Antibody mutations against a bacterial glyoxalase

Target glyoxalase, whose residues carry no prefix: MTEKKRPSKSHVAFEAKNKKQVDAWYKAALKAGAKDNGGPGYRTEYWPGYYAAFVYDPDGHNIEVVWWDYSKVAKKRK

Starting antibody Fv, numbered sequentially along its heavy (H:) and light (L:) chains: VH: EVKLEESGGGLVQPGGSLKLSCAASGFTYSNAFMSWVRQTPDKRLELVAATNDELGAEYYPDSVKGRFTISRDRAKNTLYLQMSSLKSEDTAMYYCTRRDVVKGNLIEYWGQGTLVTVSA VL: DIVMTQSQKFMSTSVGDRVTVTCKASQNVDNSVAWYQQKPGQSPKGLIYSATNRISGVPDRFIGSGSGTDFTLTISNVQSGDLAEYFCQQYDYFPLTFGAGTKLELK

Computed backbone of the complex, before any changes:
Amino acid sequence: MTEKKRPSKSHVAFEAKNKKQVDAWYKAALKAGAKDNGGPGYRTEYWPGYYAAFVYDPDGHNIEVVWWDYSKVAKKRK
Amino acid sequence: EVKLEESGGGLVQPGGSLKLSCAASGFTYSNAFMSWVRQTPDKRLELVAATNDELGAEYYPDSVKGRFTISRDRAKNTLYLQMSSLKSEDTAMYYCTRRDVVKGNLIEYWGQGTLVTVSA
Amino acid sequence: DIVMTQSQKFMSTSVGDRVTVTCKASQNVDNSVAWYQQKPGQSPKGLIYSATNRISGVPDRFIGSGSGTDFTLTISNVQSGDLAEYFCQQYDYFPLTFGAGTKLELK
């Protein structure tokens, strides 16, 4: 997974290689005691094809893993 | 108070260029989605550019690809649309939009628009 | 591109009535549909997102429903200030696409 920092404070995002990786990460994080902040699913209001899950780490930081479904994000990407 | 203000529209000949600006004020920063949407004289709405800075993503529909570029100046809190190779079909009111997601709730803002007329 | 079809271009109604604006997507867009209101001389304003969720500050008489391909915006207890054009939009796929609009007119 590739780390990508957001400008919002206390928020870290990682990029997953596929949908299963997001799902597996979320399950593992909750099993390890992280606090739920949003289960795996599309967040199309952020961007079509944006599939993500969120937890709070023990310090209360918002941790996110995202997968890009390029079948919904058609033609131009910069 | 949250506000978006567009500027830079005007009359231009086919093949010409314009740079539109969208000044943002009143935001506590954390933007998820910004875009330019145009409304043609027949009232139809069309997305012409979108960006999400936090995601490092941009999108352009085929109708403007290669001709329009969205960009941002964070220091001035301003979104831009650089338009080139303008055609008569590009005549429209251009709106700047911003969509914030706060605790799973969507908040959406539109500016008042800036008119672009492409005419010989 | 996904076509969003609003079959009614104009609708006439009276204050206090209930009106339903329809929108059909050319393919499944799940619940990723928004509704916009545009009053004469103004920019569009978001009303509904995710097919059914009101944006903050939108009166509860504006009710979005549907999923998949068939969507509606229902306005109960129509007020004179609801004279506007209403647009649906899908945001499941790029390009984001809008319906052609439905203009609500009061008698």

All structures and binding outcomes here are computed predictions, not measurements.

True or false: H:A57R with H:E58W raises predicted affinity. In the starting design, the first baseline, H:Ala57 rests against Trp47 and H:Glu58 grazes it.

Result: True, and this mutant becomes the baseline. H:Arg57 reaches both Trp47 and Trp68, H:Trp58 still only grazes Trp47, and H:Asn31 now meets Tyr46. Arginine's long, flat-tipped side chain plausibly suits these aromatic rings, though neither mutation is tested alone.

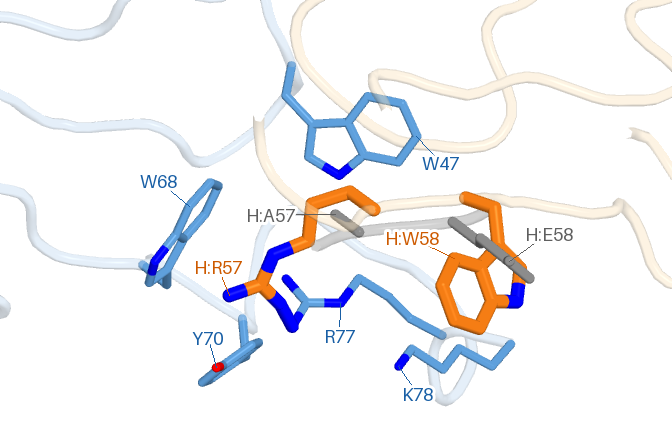
H:A57R and H:E58W with Trp47, Trp68 and Tyr70; old side chains are gray, new ones orange and target residues blue. Here and below, any dashes link polar atoms that lie close in one sampled model; some don't hold up in repeat predictions, and the text doesn't count them.

Do H:F33H and L:Y93D tighten or loosen the modelled complex? H:Phe33 lies against Trp47, and L:Tyr93 against Lys72.

Result: They loosen it greatly, leaving no reliable pose. Both make a packing residue more polar, so either could be responsible.

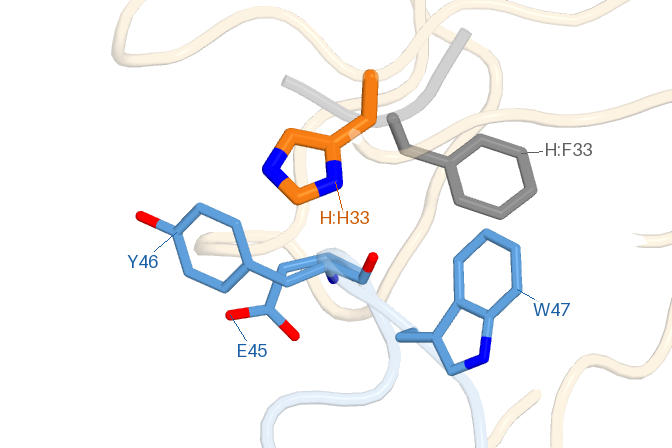
H:F33H, overlaid on the baseline pose, with Tyr46 and Trp47.

What happens to predicted binding with H:E54D and L:I55A? Neither original residue touches the target consistently.

Result: It stays about level, and the baseline stands. The replacements make no lasting contact either, which probably explains the indifference.

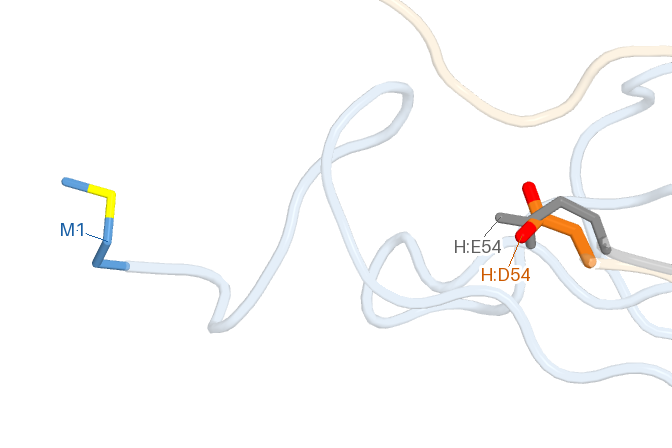
H:E54D with the target's Met1.

Is the target predicted to be bound less tightly after H:N31T and L:F94M? H:Asn31 touches Tyr46. L:Phe94 packs against Trp47, Pro48 and Val73, and forms backbone hydrogen bonds with Lys72 and Ala74.

Result: No, about equally tightly, so the baseline stays. H:Thr31 loses Tyr46, while L:Met94 keeps all the phenylalanine's contacts, suggesting that position 94 needs no ring.

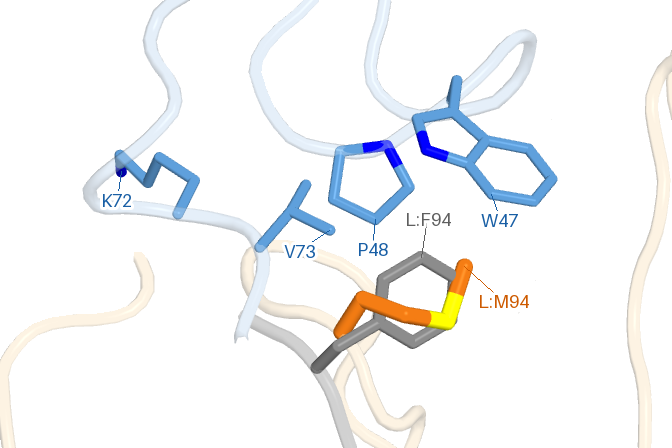
L:F94M with Trp47, Pro48, Lys72 and Val73.

Weaker or stronger in the model: the binder with H:A50S and L:S32G? H:Ala50 sits against Trp47, and L:Ser32 hydrogen-bonds to Thr44.

Result: Far weaker, with no dependable pose. Adding a hydroxyl beside Trp47 or removing the one that binds Thr44 could each be costly.

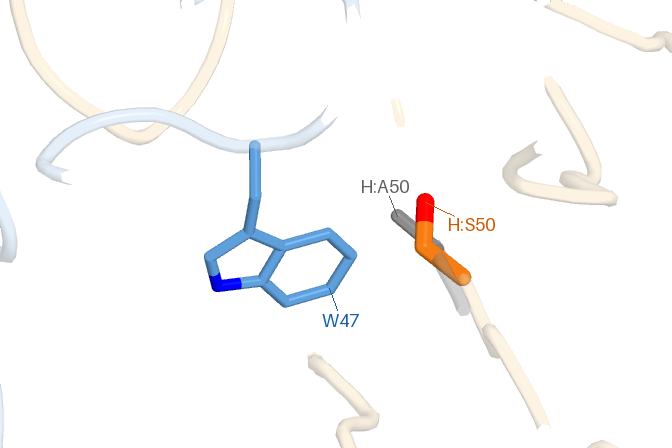
H:A50S, overlaid on the baseline pose, with Trp47.

Is the mutant with H:F33Y and H:E54I predicted to bind more strongly? H:Phe33 contacts Trp47, while H:Glu54 has no steady partner.

Result: No, it appears to bind more weakly, and the pose shifts. H:Tyr33 keeps Trp47, and H:Ile54 brushes Lys5, Ala13, Tyr50 and Val66. H:Leu55 gains Trp47 and L:Tyr91 gains Glu45, but H:Asn31 loses Tyr46. Tyrosine's hydroxyl may fit poorly, or the isoleucine may favor a poorer orientation.

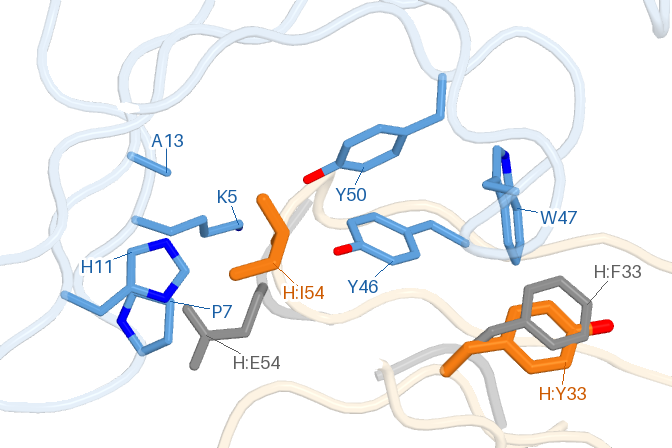
H:F33Y and H:E54I with Ala13, Trp47 and Tyr50, the baseline binder overlaid on the new pose.

True or false: H:F33L with H:D100F boosts predicted affinity. H:Phe33 packs against Trp47, and H:Asp100, in CDR-H3, makes no lasting contact.

Result: True, and both mutations enter the baseline. H:Leu33 holds Trp47, H:Phe100 stays off the target, and L:Tyr91 gains Glu45. A smaller nonpolar residue may fit Trp47 better, or position 100 may act indirectly through its loop.

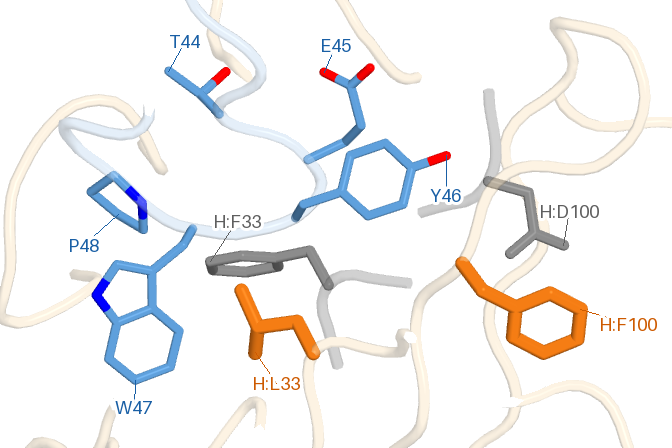
H:F33L and H:D100F with Glu45, Tyr46 and Trp47.

In the model, do H:N31D and L:Y93Q tighten or loosen the complex? H:Asn31 meets Tyr46, and L:Tyr93 meets Lys72.

Result: They loosen it. H:Asp31 loses Tyr46, while L:Gln93 still touches Lys72. Threonine at 31 lost the same contact without evident cost, so the new charge or the missing tyrosine ring is a likelier cause.

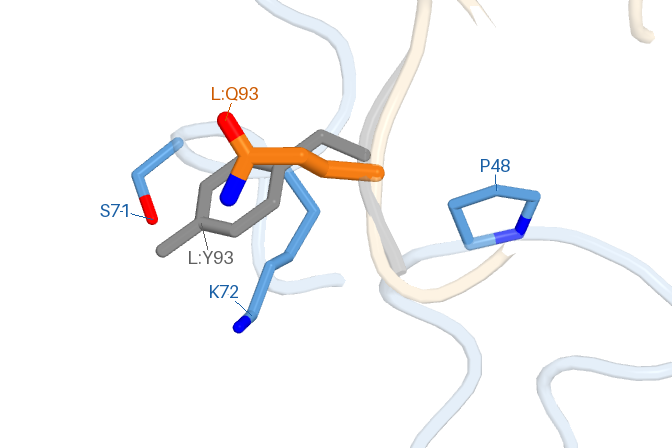
L:Y93Q with Pro48, Ser71 and Lys72.

Suppose L:Y91R and L:F94W are introduced: what happens to predicted binding? In CDR-L3, L:Tyr91 lies against Thr44 and Glu45, and L:Phe94 against Trp47, Pro48 and Val73.

Result: It decreases. L:Trp94 keeps the old contacts and adds a hydrogen bond to the Pro48 backbone, but L:Arg91 only skims Thr44 and Pro48. H:Arg99 loses Glu45, and L:Ser32 loses its bond to Thr44. Disruption of this patch probably outweighs the added bond.

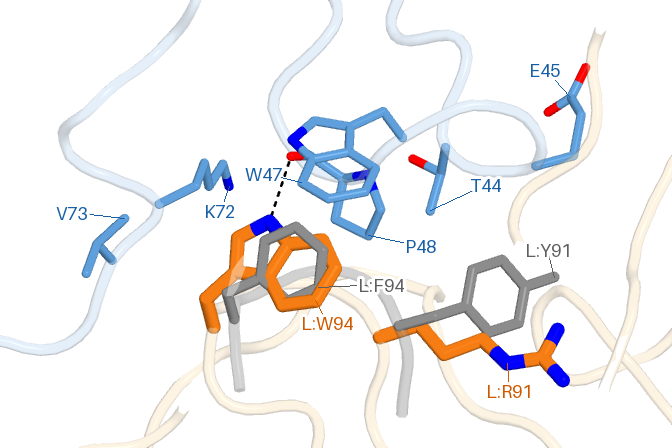
L:F94W and L:Y91R with Thr44, Glu45, Trp47 and Pro48.

Does the model bind the target less tightly after H:R57D and L:Y91F? In the current baseline, H:Arg57 packs against Trp47, Trp68 and Tyr70 and hydrogen-bonds to Tyr70. L:Tyr91 covers Thr44 and Glu45.

Result: Yes, far less tightly. The pose shifts, H:Asp57 trades the aromatic cluster for a salt bridge with Lys76, and H:Asn31 loses Tyr46. L:Phe91 keeps its partners, so the loss of arginine is the likelier cause.

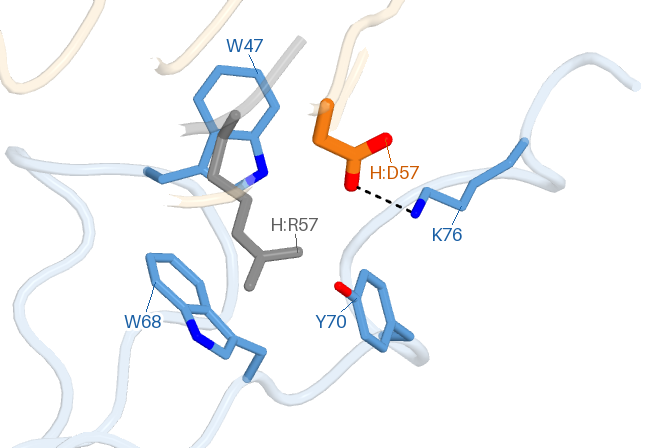
H:R57D with Trp47, Trp68, Tyr70 and Lys76.

Weaker or stronger, by prediction: the binder with H:G26E and L:Y93E? H:Gly26 has no steady target contact, and L:Tyr93 leans on Lys72.

Result: Weaker. H:Glu26 gains no partner, and L:Glu93 touches Lys72 without forming a salt bridge. A ring may support the lysine's hydrocarbon stem better, although losing glycine could also strain CDR-H1.

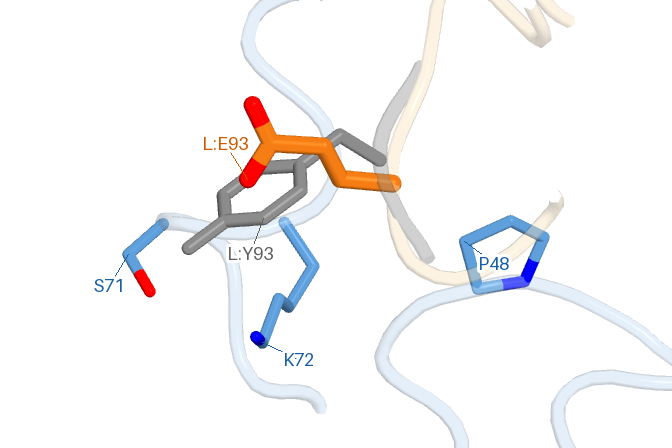
L:Y93E with Pro48, Ser71 and Lys72.

Is the mutant with H:R57N and L:Y91E expected to bind more strongly? H:Arg57 spans Trp47, Trp68 and Tyr70, while L:Tyr91 contacts Thr44 and Glu45.

Result: No, far more weakly, and no trustworthy pose emerges. Asparagine may be too short to span the rings, and glutamate may repel Glu45.

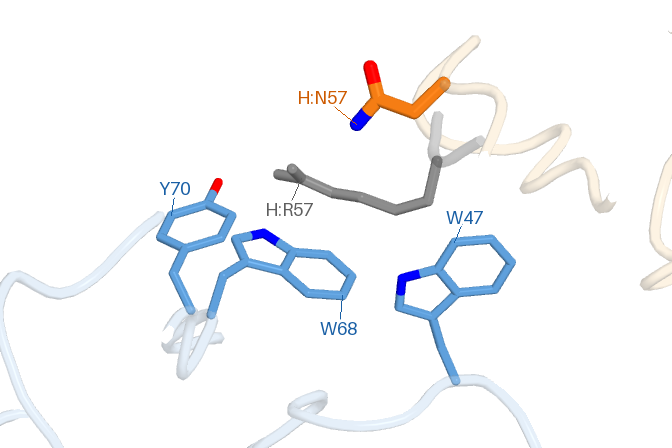
H:R57N, overlaid on the baseline pose, with Trp47, Trp68 and Tyr70.

True or false: L:Y93P with L:L96I improves predicted affinity. L:Tyr93 packs against Lys72, and L:Leu96 just reaches Pro48.

Result: False; it falls sharply, and the model settles on no convincing pose. Proline removes the aromatic ring and may distort the neighboring backbone that bonds to Lys72 and Ala74, though isoleucine could contribute too.

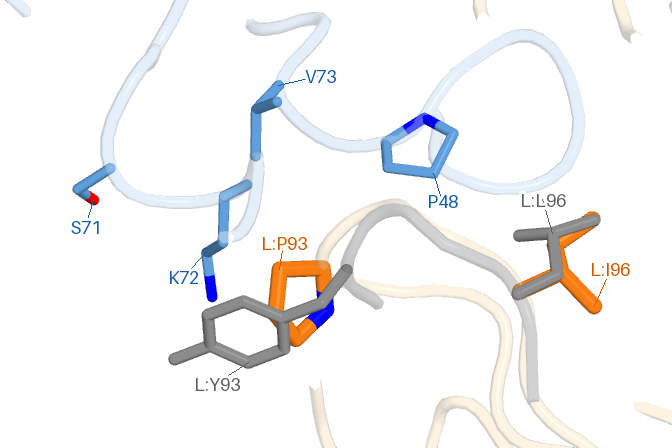
L:Y93P and L:L96I, overlaid on the baseline pose, with Pro48 and Lys72.

Do H:K103E and L:L96Y tighten or loosen the computed complex? H:Lys103 has no lasting target contact, and L:Leu96 grazes Pro48.

Result: They loosen it greatly, even though L:Tyr96 now packs against Pro48 and H:Glu103 stays clear of the target. The contacts do not explain the drop.

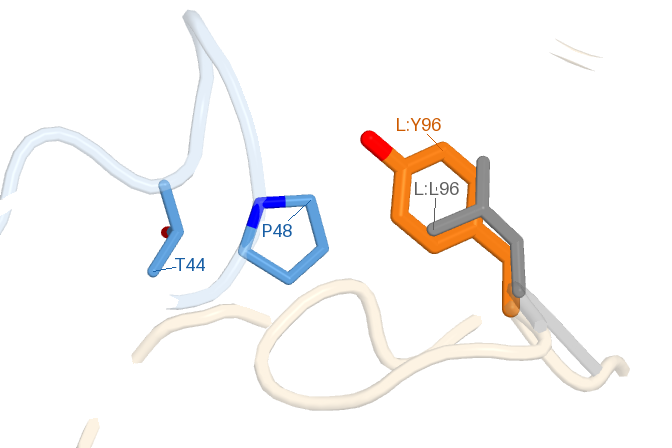
L:L96Y with Thr44 and Pro48.

What happens to predicted binding with H:D53E and L:F94L? H:Asp53 has no steady partner. L:Phe94 nestles against Trp47, Pro48 and Val73, its backbone bonded to Lys72 and Ala74.

Result: It increases, and this mutant becomes the baseline. L:Leu94 preserves all those contacts, and H:Glu53 adds none. Leucine may fit more comfortably, but the contacts do not reveal which mutation helps.

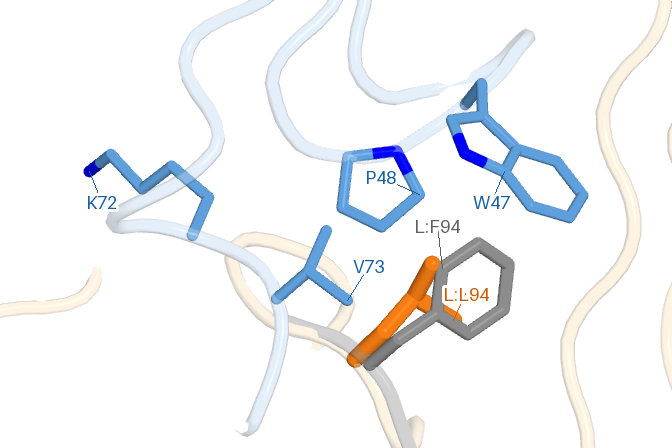
L:F94L with Trp47, Pro48, Lys72 and Val73.

The best design carries H:F33L, H:D53E, H:A57R, H:E58W, H:D100F and L:F94L. It has a confidently modelled interface and is predicted to bind far better than the start.

Final sequence: VH: EVKLEESGGGLVQPGGSLKLSCAASGFTYSNALMSWVRQTPDKRLELVAATNEELGRWYYPDSVKGRFTISRDRAKNTLYLQMSSLKSEDTAMYYCTRRFVVKGNLIEYWGQGTLVTVSA VL: DIVMTQSQKFMSTSVGDRVTVTCKASQNVDNSVAWYQQKPGQSPKGLIYSATNRISGVPDRFIGSGSGTDFTLTISNVQSGDLAEYFCQQYDYLPLTFGAGTKLELK

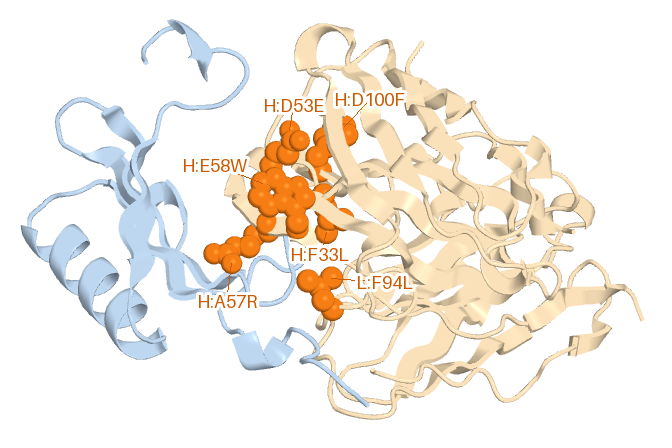
The final complex, with the target pale blue, the binder pale orange and mutated side chains as orange spheres.

The predictions favor a binder that surrounds the target's loop from Thr44 to Pro48, especially Trp47. That means leucine at H:33 and L:94, alanine at H:50, and arginine at H:57 reaching on to Trp68 and Tyr70. H:Asn52 bonds to the Tyr46 backbone, with H:Leu55 and H:Tyr59 packing nearby. Thr44 and Glu45 are served by L:Ser32, L:Tyr91, H:Arg99 and H:Val101. Lys72 takes a salt bridge from L:Asp92, packing from L:Tyr93 and a backbone bond from L:Leu94.

The predictions disfavor short polar residues at H:57, more polar ones at H:33 or H:50, charges at L:91, and replacing L:Ser32, L:Tyr93 or L:Leu96. Because every mutant carries paired changes, each of these preferences is an inference.